User: How does an antibody grip a helical surface where small hydrophobic side chains lie among charged and polar ones, which are costly to bury without partners? My target is a WXG100 family type VII secretion target from Verrucomicrobiota.

Target sequence: MSLAGQRSRIVGLTRELASHWERTRESWRDAQAQEFERKYLEEIHSGVSAAIAAMDQIDKQISKLRNDCG

Starting antibody Fv: VH: EVQLQESGPSLVKPSQTLSLTCSVTGDSITSGYWNWIRKFPGNKLEYMGYINYRGGTAYNPSLESRISITRDTSKNQYYLQLNSVTTEDTATYFCARLPPFSPTMYWGQGTTLTVSS VL: QAVVTQESALTTSPGETVTLTCRSSTGTVASKYFANWVQEKPDHLFTGLIGGDGIREPGVPARFSGSLIGDKAALTITGAQTEDEAIYFCALERFGRFVFGGGTKLTVL

The two are predicted to dock like this:
Amino acid sequence: MSLAGQRSRIVGLTRELASHWERTRESWRDAQAQEFERKYLEEIHSGVSAAIAAMDQIDKQISKLRNDCG
Amino acid sequence: EVQLQESGPSLVKPSQTLSLTCSVTGDSITSGYWNWIRKFPGNKLEYMGYINYRGGTAYNPSLESRISITRDTSKNQYYLQLNSVTTEDTATYFCARLPPFSPTMYWGQGTTLTVSS
Amino acid sequence: QAVVTQESALTTSPGETVTLTCRSSTGTVASKYFANWVQEKPDHLFTGLIGGDGIREPGVPARFSGSLIGDKAALTITGAQTEDEAIYFCALERFGRFVFGGGTKLTVL
């Protein structure tokens, strides 16, 4: 399985998490809900975004090595 | 393959409510996220909001006081209402299937709506 | 609340490599957003190019690639063609919500 396939999977899971959170927010909107979103959910998205960038960089280096060695 | 088609009036008077329909074929609107986007004269795009597979909605904060997105699952259609329109709401309106639940974007062909007396 | 900034216009020639950029007022794109790229051709023909996972959408020519470079997202067209003349929007995605950039008008002469 390529790093591109792994990027798609983790992006998909993050989007599912976002959809579940939207459902929860319909009934949980107090200061604790806002803190949970800010402290945990937004940090998860940021972590995934950083991982996507790293995987993209690794894929580009692997592709360069394959072309150079080809 | 998913197809989306916008329909509705091309002209609305100021202070009235803009109402548009998106008809979806090739997938059920109970599966995915279904969006409204508009393009102003001058080519600026504005994301308006979505309705998701469970009927949950989220809106652009700048529109939140005026916007409503609803659906009819038996017709496989979703709808845009924008209240109290002004000439600044003149735009081409697009329905689209975007993430989450779709890595591939599907856009309607757009419908131009003019707000004028 | 984020403002997403793109070059307003770029000019290139057939066969040249051109890079369009996209940045956010709220920080580094790579650490906050999934970056999506969309092409608009006349008459309101919108086509997704690069998804939030950095992968080309089906049917998109291989000359299009997306990357995340420092504080911005980039769309690179390697060997531009006259049919690539279009408006290119970056769409930054965070937690199910999208903010579009102002679009870059690419002219190919």

Reply: It has to cover the nonpolar patches while replacing the hydrogen bonds that polar groups lose with water. Every structure and binding effect here is a computational prediction, with no experimental measurement behind it. Numbering is sequential along each chain.

User: Is light-chain Ser31Tyr a neutral change as far as binding goes?

Reply: Yes, it is predicted to be neutral. This CDR-L1 serine only grazes target Ser46, Ser49 and Ala50. Tyrosine rests against Ala50, but light-chain Gly66 loses its backbone hydrogen bond to target Lys60, perhaps cancelling the gain. The parent sequence stays unchanged.

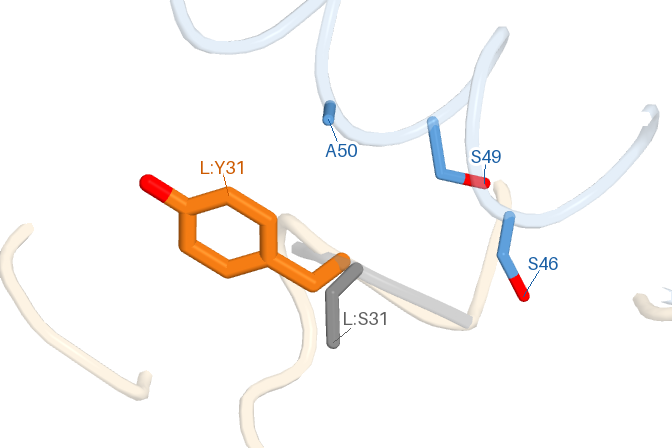
Light-chain Ser31Tyr beside target Ser46, Ser49 and Ala50, with the old side chain gray, the new one orange and target residues blue. In every panel, a dashed line is a polar contact in that particular model; the discussion ignores those that don't recur across predictions.

User: Is heavy-chain Pro100Trp something I'd regret ordering?

Reply: No, it improves predicted binding. The CDR-H3 proline lies against target Arg15, whereas tryptophan packs against Glu16 and hydrogen-bonds to it, a pairing that suits a broad ring with an NH donor. Heavy-chain Phe101 loses its Glu16 contact, while heavy-chain Leu98 and Ser102 pick up Arg15, so the benefit may be spread across the loop. Trp100 joins the parent sequence.

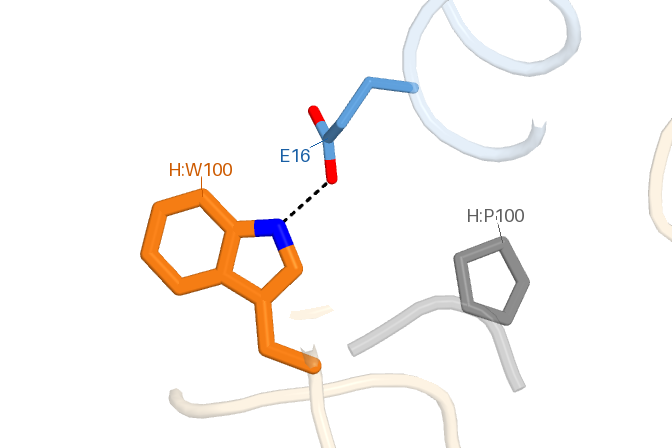
Heavy-chain Pro100Trp beside target Glu16, with the old binder laid onto the new pose.

User: Does light-chain Phe34Thr favour binding or disfavour it?

Reply: It strongly disfavours it in the predictions. This CDR-L1 ring spans target Val11, Thr14, His45, Val48 and Ser49, bridging two helical stretches. Threonine is probably too short to do that, although the design has no reliable pose. Phe34 stays.

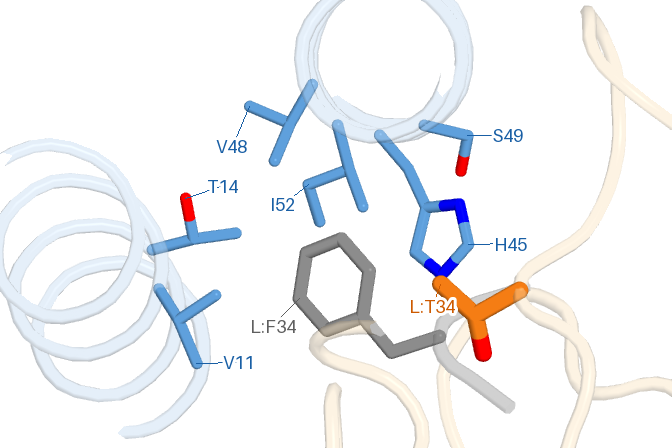
Light-chain Phe34Thr among target Val11, Thr14, His45, Val48, Ser49 and Ile52.

User: I'm curious whether heavy-chain Phe101Tyr holds the target more firmly than the parent sequence does.

Reply: No, about as firmly, as modelled. In CDR-H3, phenylalanine now leans on target Arg9, while tyrosine just brushes Ser8. That ring contact seems to contribute little, and the mutation is not kept.

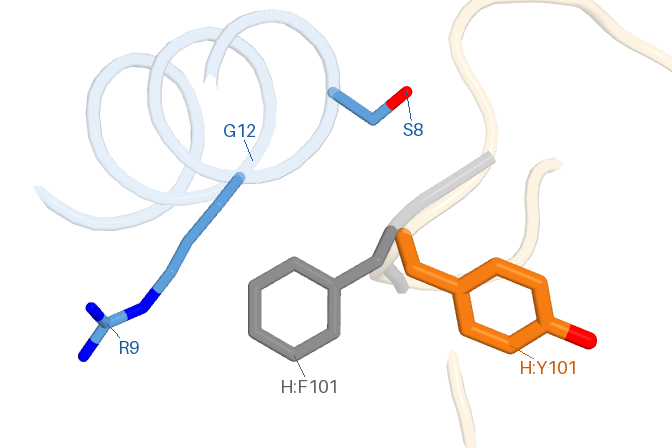
Heavy-chain Phe101Tyr near target Ser8, Arg9 and Gly12.

User: Does the light-chain Phe34Gly design represent an improvement in binding?

Reply: No, a large predicted regression. Glycine removes the whole side chain that covers the patch around target Val11 and Val48, and the complex becomes uncertain. Together with the threonine result, this suggests that the position needs hydrophobic bulk, so Phe34 remains.

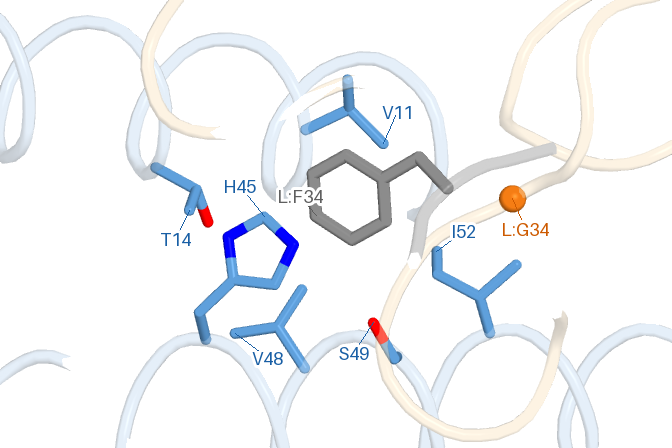
Light-chain Phe34Gly laid onto the parent pose, near target Val11, Thr14, His45 and Val48.

User: Is light-chain Asp53Lys neutral for binding?

Reply: No, it is computed to be highly detrimental. The CDR-L2 aspartate sits against target Arg7 and Ser8, with a backbone hydrogen bond to the first and a hydrogen bond to the second. Lysine cannot be placed with confidence, but a longer, positive side chain plausibly suits the neighbourhood of Arg7 poorly. Asp53 stays.

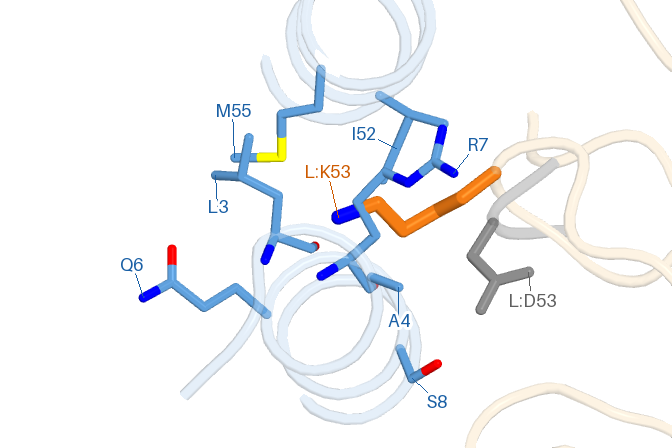
Light-chain Asp53Lys laid onto the parent pose, near target Ala4, Arg7, Ser8 and Ile52.

User: Would I regret ordering light-chain Phe95Tyr?

Reply: Probably, as predicted binding gets worse. This CDR-L3 phenylalanine nestles among target Ala18, Leu41, Glu42 and His45. An added hydroxyl may crowd the site or be buried without a partner, though there is no dependable pose to tell which. The parent sequence is unchanged.

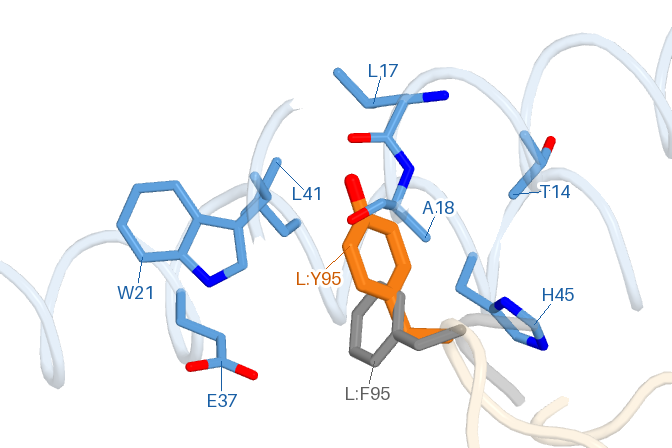
Light-chain Phe95Tyr among target Ala18, Trp21, Glu37, Leu41 and His45.

User: Does heavy-chain Leu98Gln favour or disfavour binding?

Reply: It is expected to disfavour it sharply. This CDR-H3 leucine packs against target Arg15, a reminder that arginine offers nonpolar surface as well as charge. Polar glutamine may support that packing, or the loop itself, less well, but its placement is unresolved. Leu98 is retained.

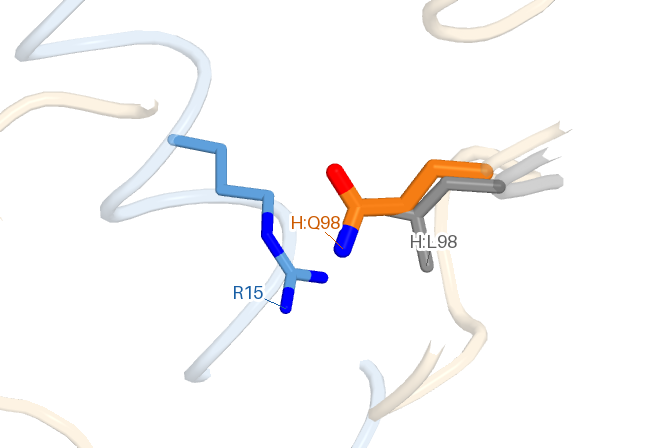
Heavy-chain Leu98Gln beside target Arg15.

User: I'd like to know whether light-chain Tyr33Trp leaves the target more firmly bound.

Reply: No, the predicted grip is about the same. Either residue at this CDR-L1 position makes a backbone hydrogen bond with target Ser49, which presumably depends little on which ring is attached. The parent sequence keeps tyrosine.

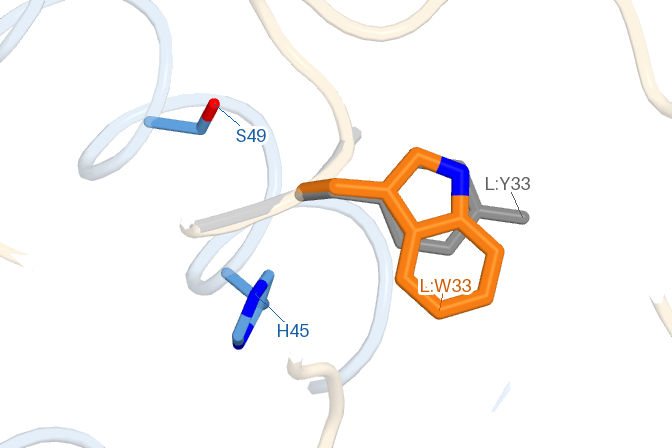
Light-chain Tyr33Trp near target His45 and Ser49.

User: Is light-chain Arg94Tyr an improvement in binding?

Reply: No, the modelled binding is far worse. This CDR-L3 arginine forms a salt bridge with target Glu42, hydrogen-bonds to that residue's backbone and to Ser46, and lies against His45. Tyrosine lacks both the charge and the multiple donors, a likely explanation even though its own contacts are uncertain. Arg94 stays.

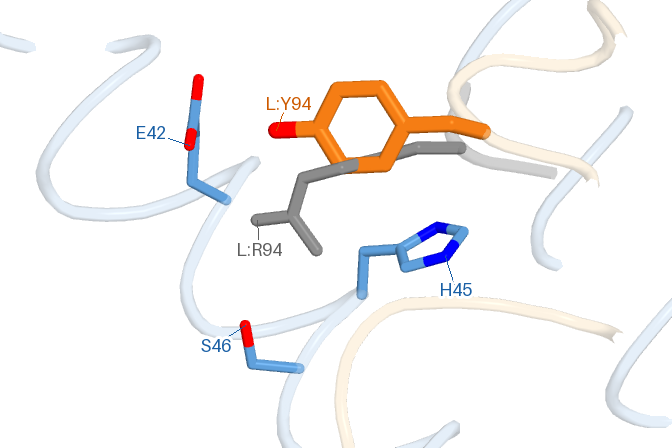
Light-chain Arg94Tyr laid onto the parent pose, beside target Glu42, His45 and Ser46.

User: Is heavy-chain Arg54Leu a neutral change?

Reply: No, it is predicted to be detrimental. Although this CDR-H2 arginine starts out near the like charge of target Arg23, in the current parent it makes a salt bridge with Glu16 and a hydrogen bond to Ser19. A leucine side chain can make neither, which may explain the loss, but no trustworthy pose emerges. Arg54 remains.

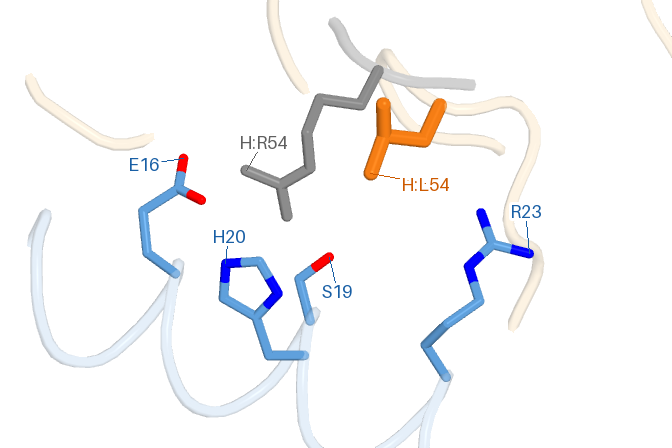
Heavy-chain Arg54Leu near target Glu16, Ser19, His20 and Arg23.

User: Binding-wise, would I regret light-chain Gly96Leu?

Reply: No, computed binding improves. The CDR-L3 glycine hardly reaches target Ala18, whereas leucine extends to pack against Arg15. Filling that space apparently outweighs the loss of a backbone hydrogen bond between light-chain Lys32 and target His45. Leu96 is carried forward.

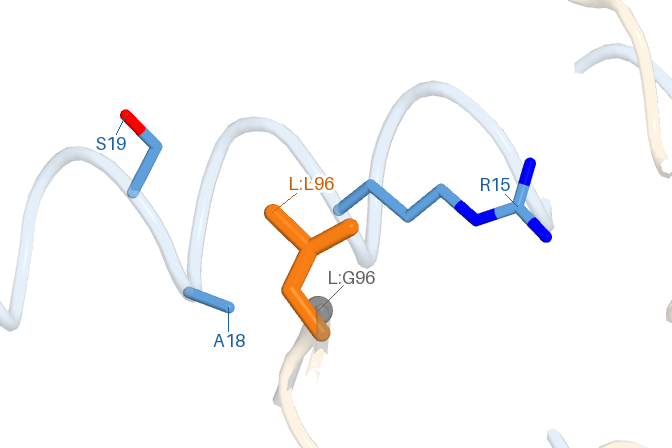
Light-chain Gly96Leu beside target Arg15, Ala18 and Ser19.

User: Does light-chain Glu93Ile work for binding or against it?

Reply: Heavily against it, according to the prediction. This CDR-L3 glutamate forms a salt bridge with target Arg15. The isoleucine design has no well-defined pose, but it probably leaves a closely surrounded positive charge without its counter-charge. Glu93 stays.

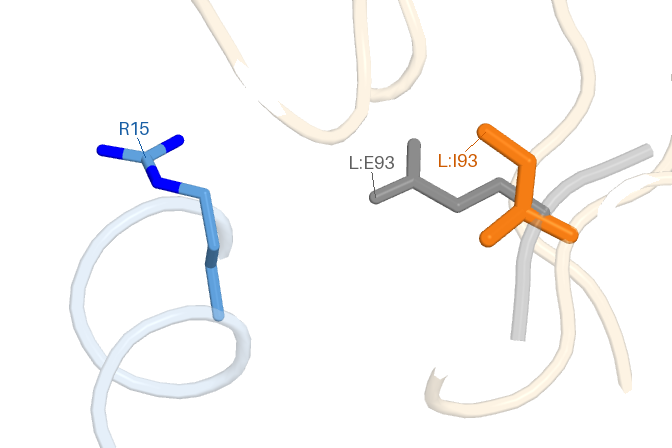
Light-chain Glu93Ile beside target Arg15.

User: I'm curious whether light-chain Phe95Leu binds the target more firmly than the parent sequence does.

Reply: Yes, more firmly, as modelled. Leucine keeps the ring's contacts with target Ala18, Leu41, Glu42 and His45 and adds a backbone hydrogen bond to His45. Light-chain Arg94 gains packing against target Glu42, and light-chain Leu96 against Ala18 and Ser19, while light-chain Leu68 loses target Ala53. Given the tyrosine result, a smaller nonpolar side chain may let the loop settle closer. Leu95 enters the parent sequence.

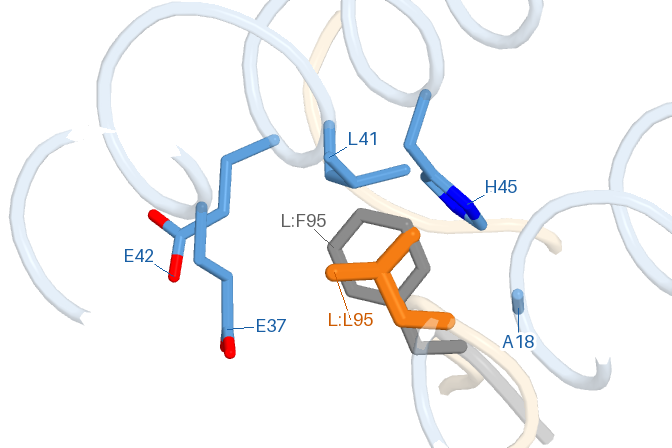
Light-chain Phe95Leu among target Ala18, Glu37, Leu41, Glu42 and His45.

User: Does the heavy-chain Pro103Val design improve binding?

Reply: No, predicted binding is neither better nor worse. The CDR-H3 proline has a backbone hydrogen bond to target Arg15, and valine makes no consistent target contact. The contacts don't explain why that loss is tolerated. Pro103 stays.

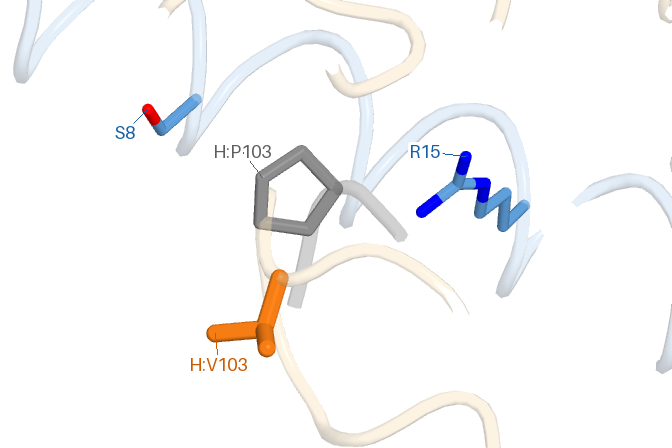
Heavy-chain Pro103Val near target Ser8 and Arg15.

User: Is light-chain Ile55Asn neutral as far as binding goes?

Reply: No, it is predicted to be beneficial. The CDR-L2 isoleucine rests on target Ala4 and Arg7. Asparagine still packs against Ala4 and hydrogen-bonds to its backbone and to Arg7. An amide can both donate and accept, which seems to suit this spot better than hydrocarbon alone. Asn55 is carried forward.

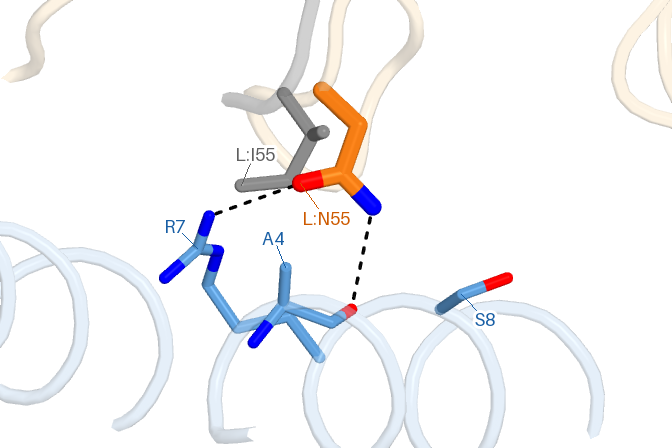
Light-chain Ile55Asn beside target Ala4, Arg7 and Ser8.

User: Is heavy-chain Ala58Ser a mutation I'd regret ordering?

Reply: Not really, since expected binding is essentially unchanged. In CDR-H2, alanine's packing against target Glu22 gives way to a hydrogen bond from serine. That bond may only repay the cost of taking both groups from water. The parent sequence keeps alanine.

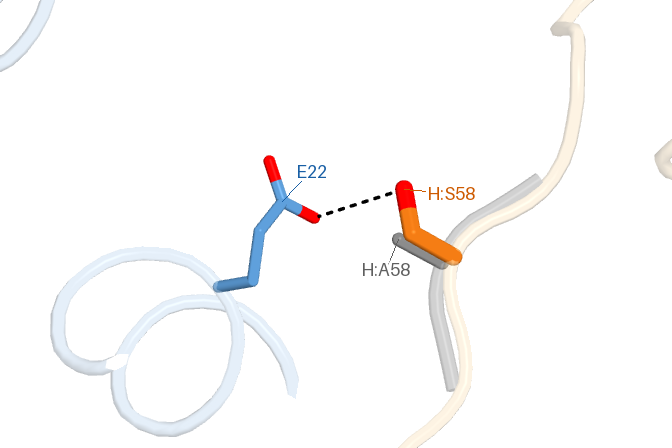
Heavy-chain Ala58Ser beside target Glu22.

User: Does light-chain Gly52Glu favour binding or disfavour it?

Reply: It greatly disfavours predicted binding. This CDR-L2 glycine skims target Val11, Arg15 and Ile52, while glutamate forms a salt bridge with Arg15. Heavy-chain Tyr53 gains contact with target Glu16, but heavy-chain Tyr33 loses its hydrogen bond to Ser19, and light-chain Asp53 its packing against Val11. Fitting a larger, charged group here may cost more than the salt bridge returns. Gly52 stays.

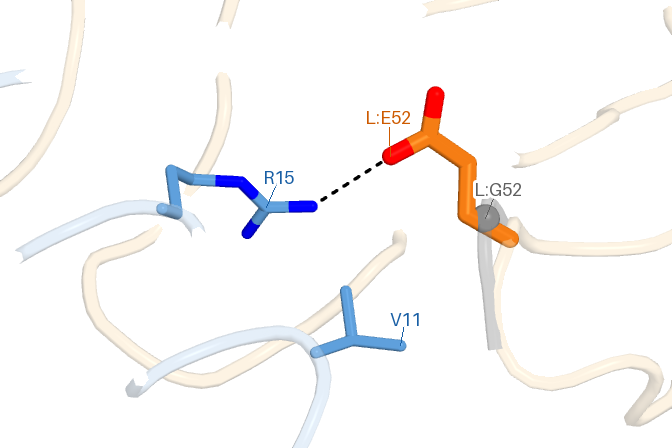
Light-chain Gly52Glu near target Val11 and Arg15.

User: Which design comes out best overall?

Reply: The one combining heavy-chain Pro100Trp with light-chain Gly96Leu, Phe95Leu and Ile55Asn. It is predicted to bind far better than the starting antibody, and its interface is confidently modelled.

Its sequence: VH: EVQLQESGPSLVKPSQTLSLTCSVTGDSITSGYWNWIRKFPGNKLEYMGYINYRGGTAYNPSLESRISITRDTSKNQYYLQLNSVTTEDTATYFCARLPWFSPTMYWGQGTTLTVSS VL: QAVVTQESALTTSPGETVTLTCRSSTGTVASKYFANWVQEKPDHLFTGLIGGDGNREPGVPARFSGSLIGDKAALTITGAQTEDEAIYFCALERLLRFVFGGGTKLTVL

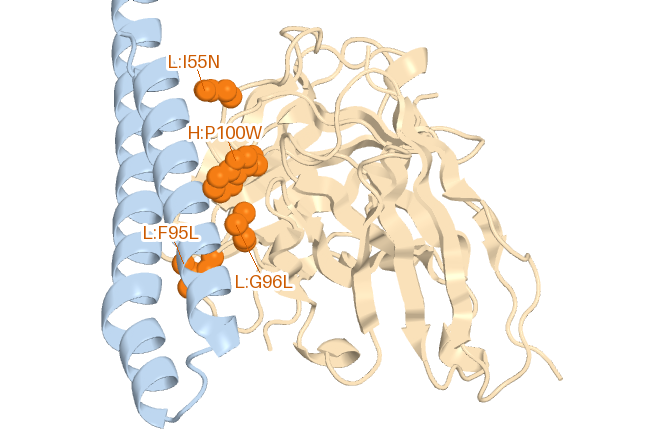
The whole final complex, with the target pale blue, the binder pale orange and side chains that differ from the start as orange spheres.

User: So what does this target want from a binder?

Reply: The predictions favour a large hydrophobic anchor, light-chain Phe34, across target Val11, His45 and Val48. Around it they favour matched polar partners on the light chain: Glu93 for target Arg15, Arg94 for Glu42 and Ser46, Asp53 for Arg7 and Ser8, and Asn55 for Arg7 and the backbone of Ala4.

They also favour nonpolar bulk around target Arg15, which both light-chain Leu96 and heavy-chain Trp100 touch in the final model. At light-chain position 95, leucine does better than phenylalanine, and tyrosine does worse. Heavy-chain Leu98 and Arg54 look worth keeping, although neither stands out among the final contacts.

The changes they discourage are shrinking the anchor, removing or reversing those charges, and putting glutamate in place of light-chain Gly52. An extra hydrogen bond or salt bridge does not by itself improve predicted binding, so each needs weighing against what the rest of the interface gives up.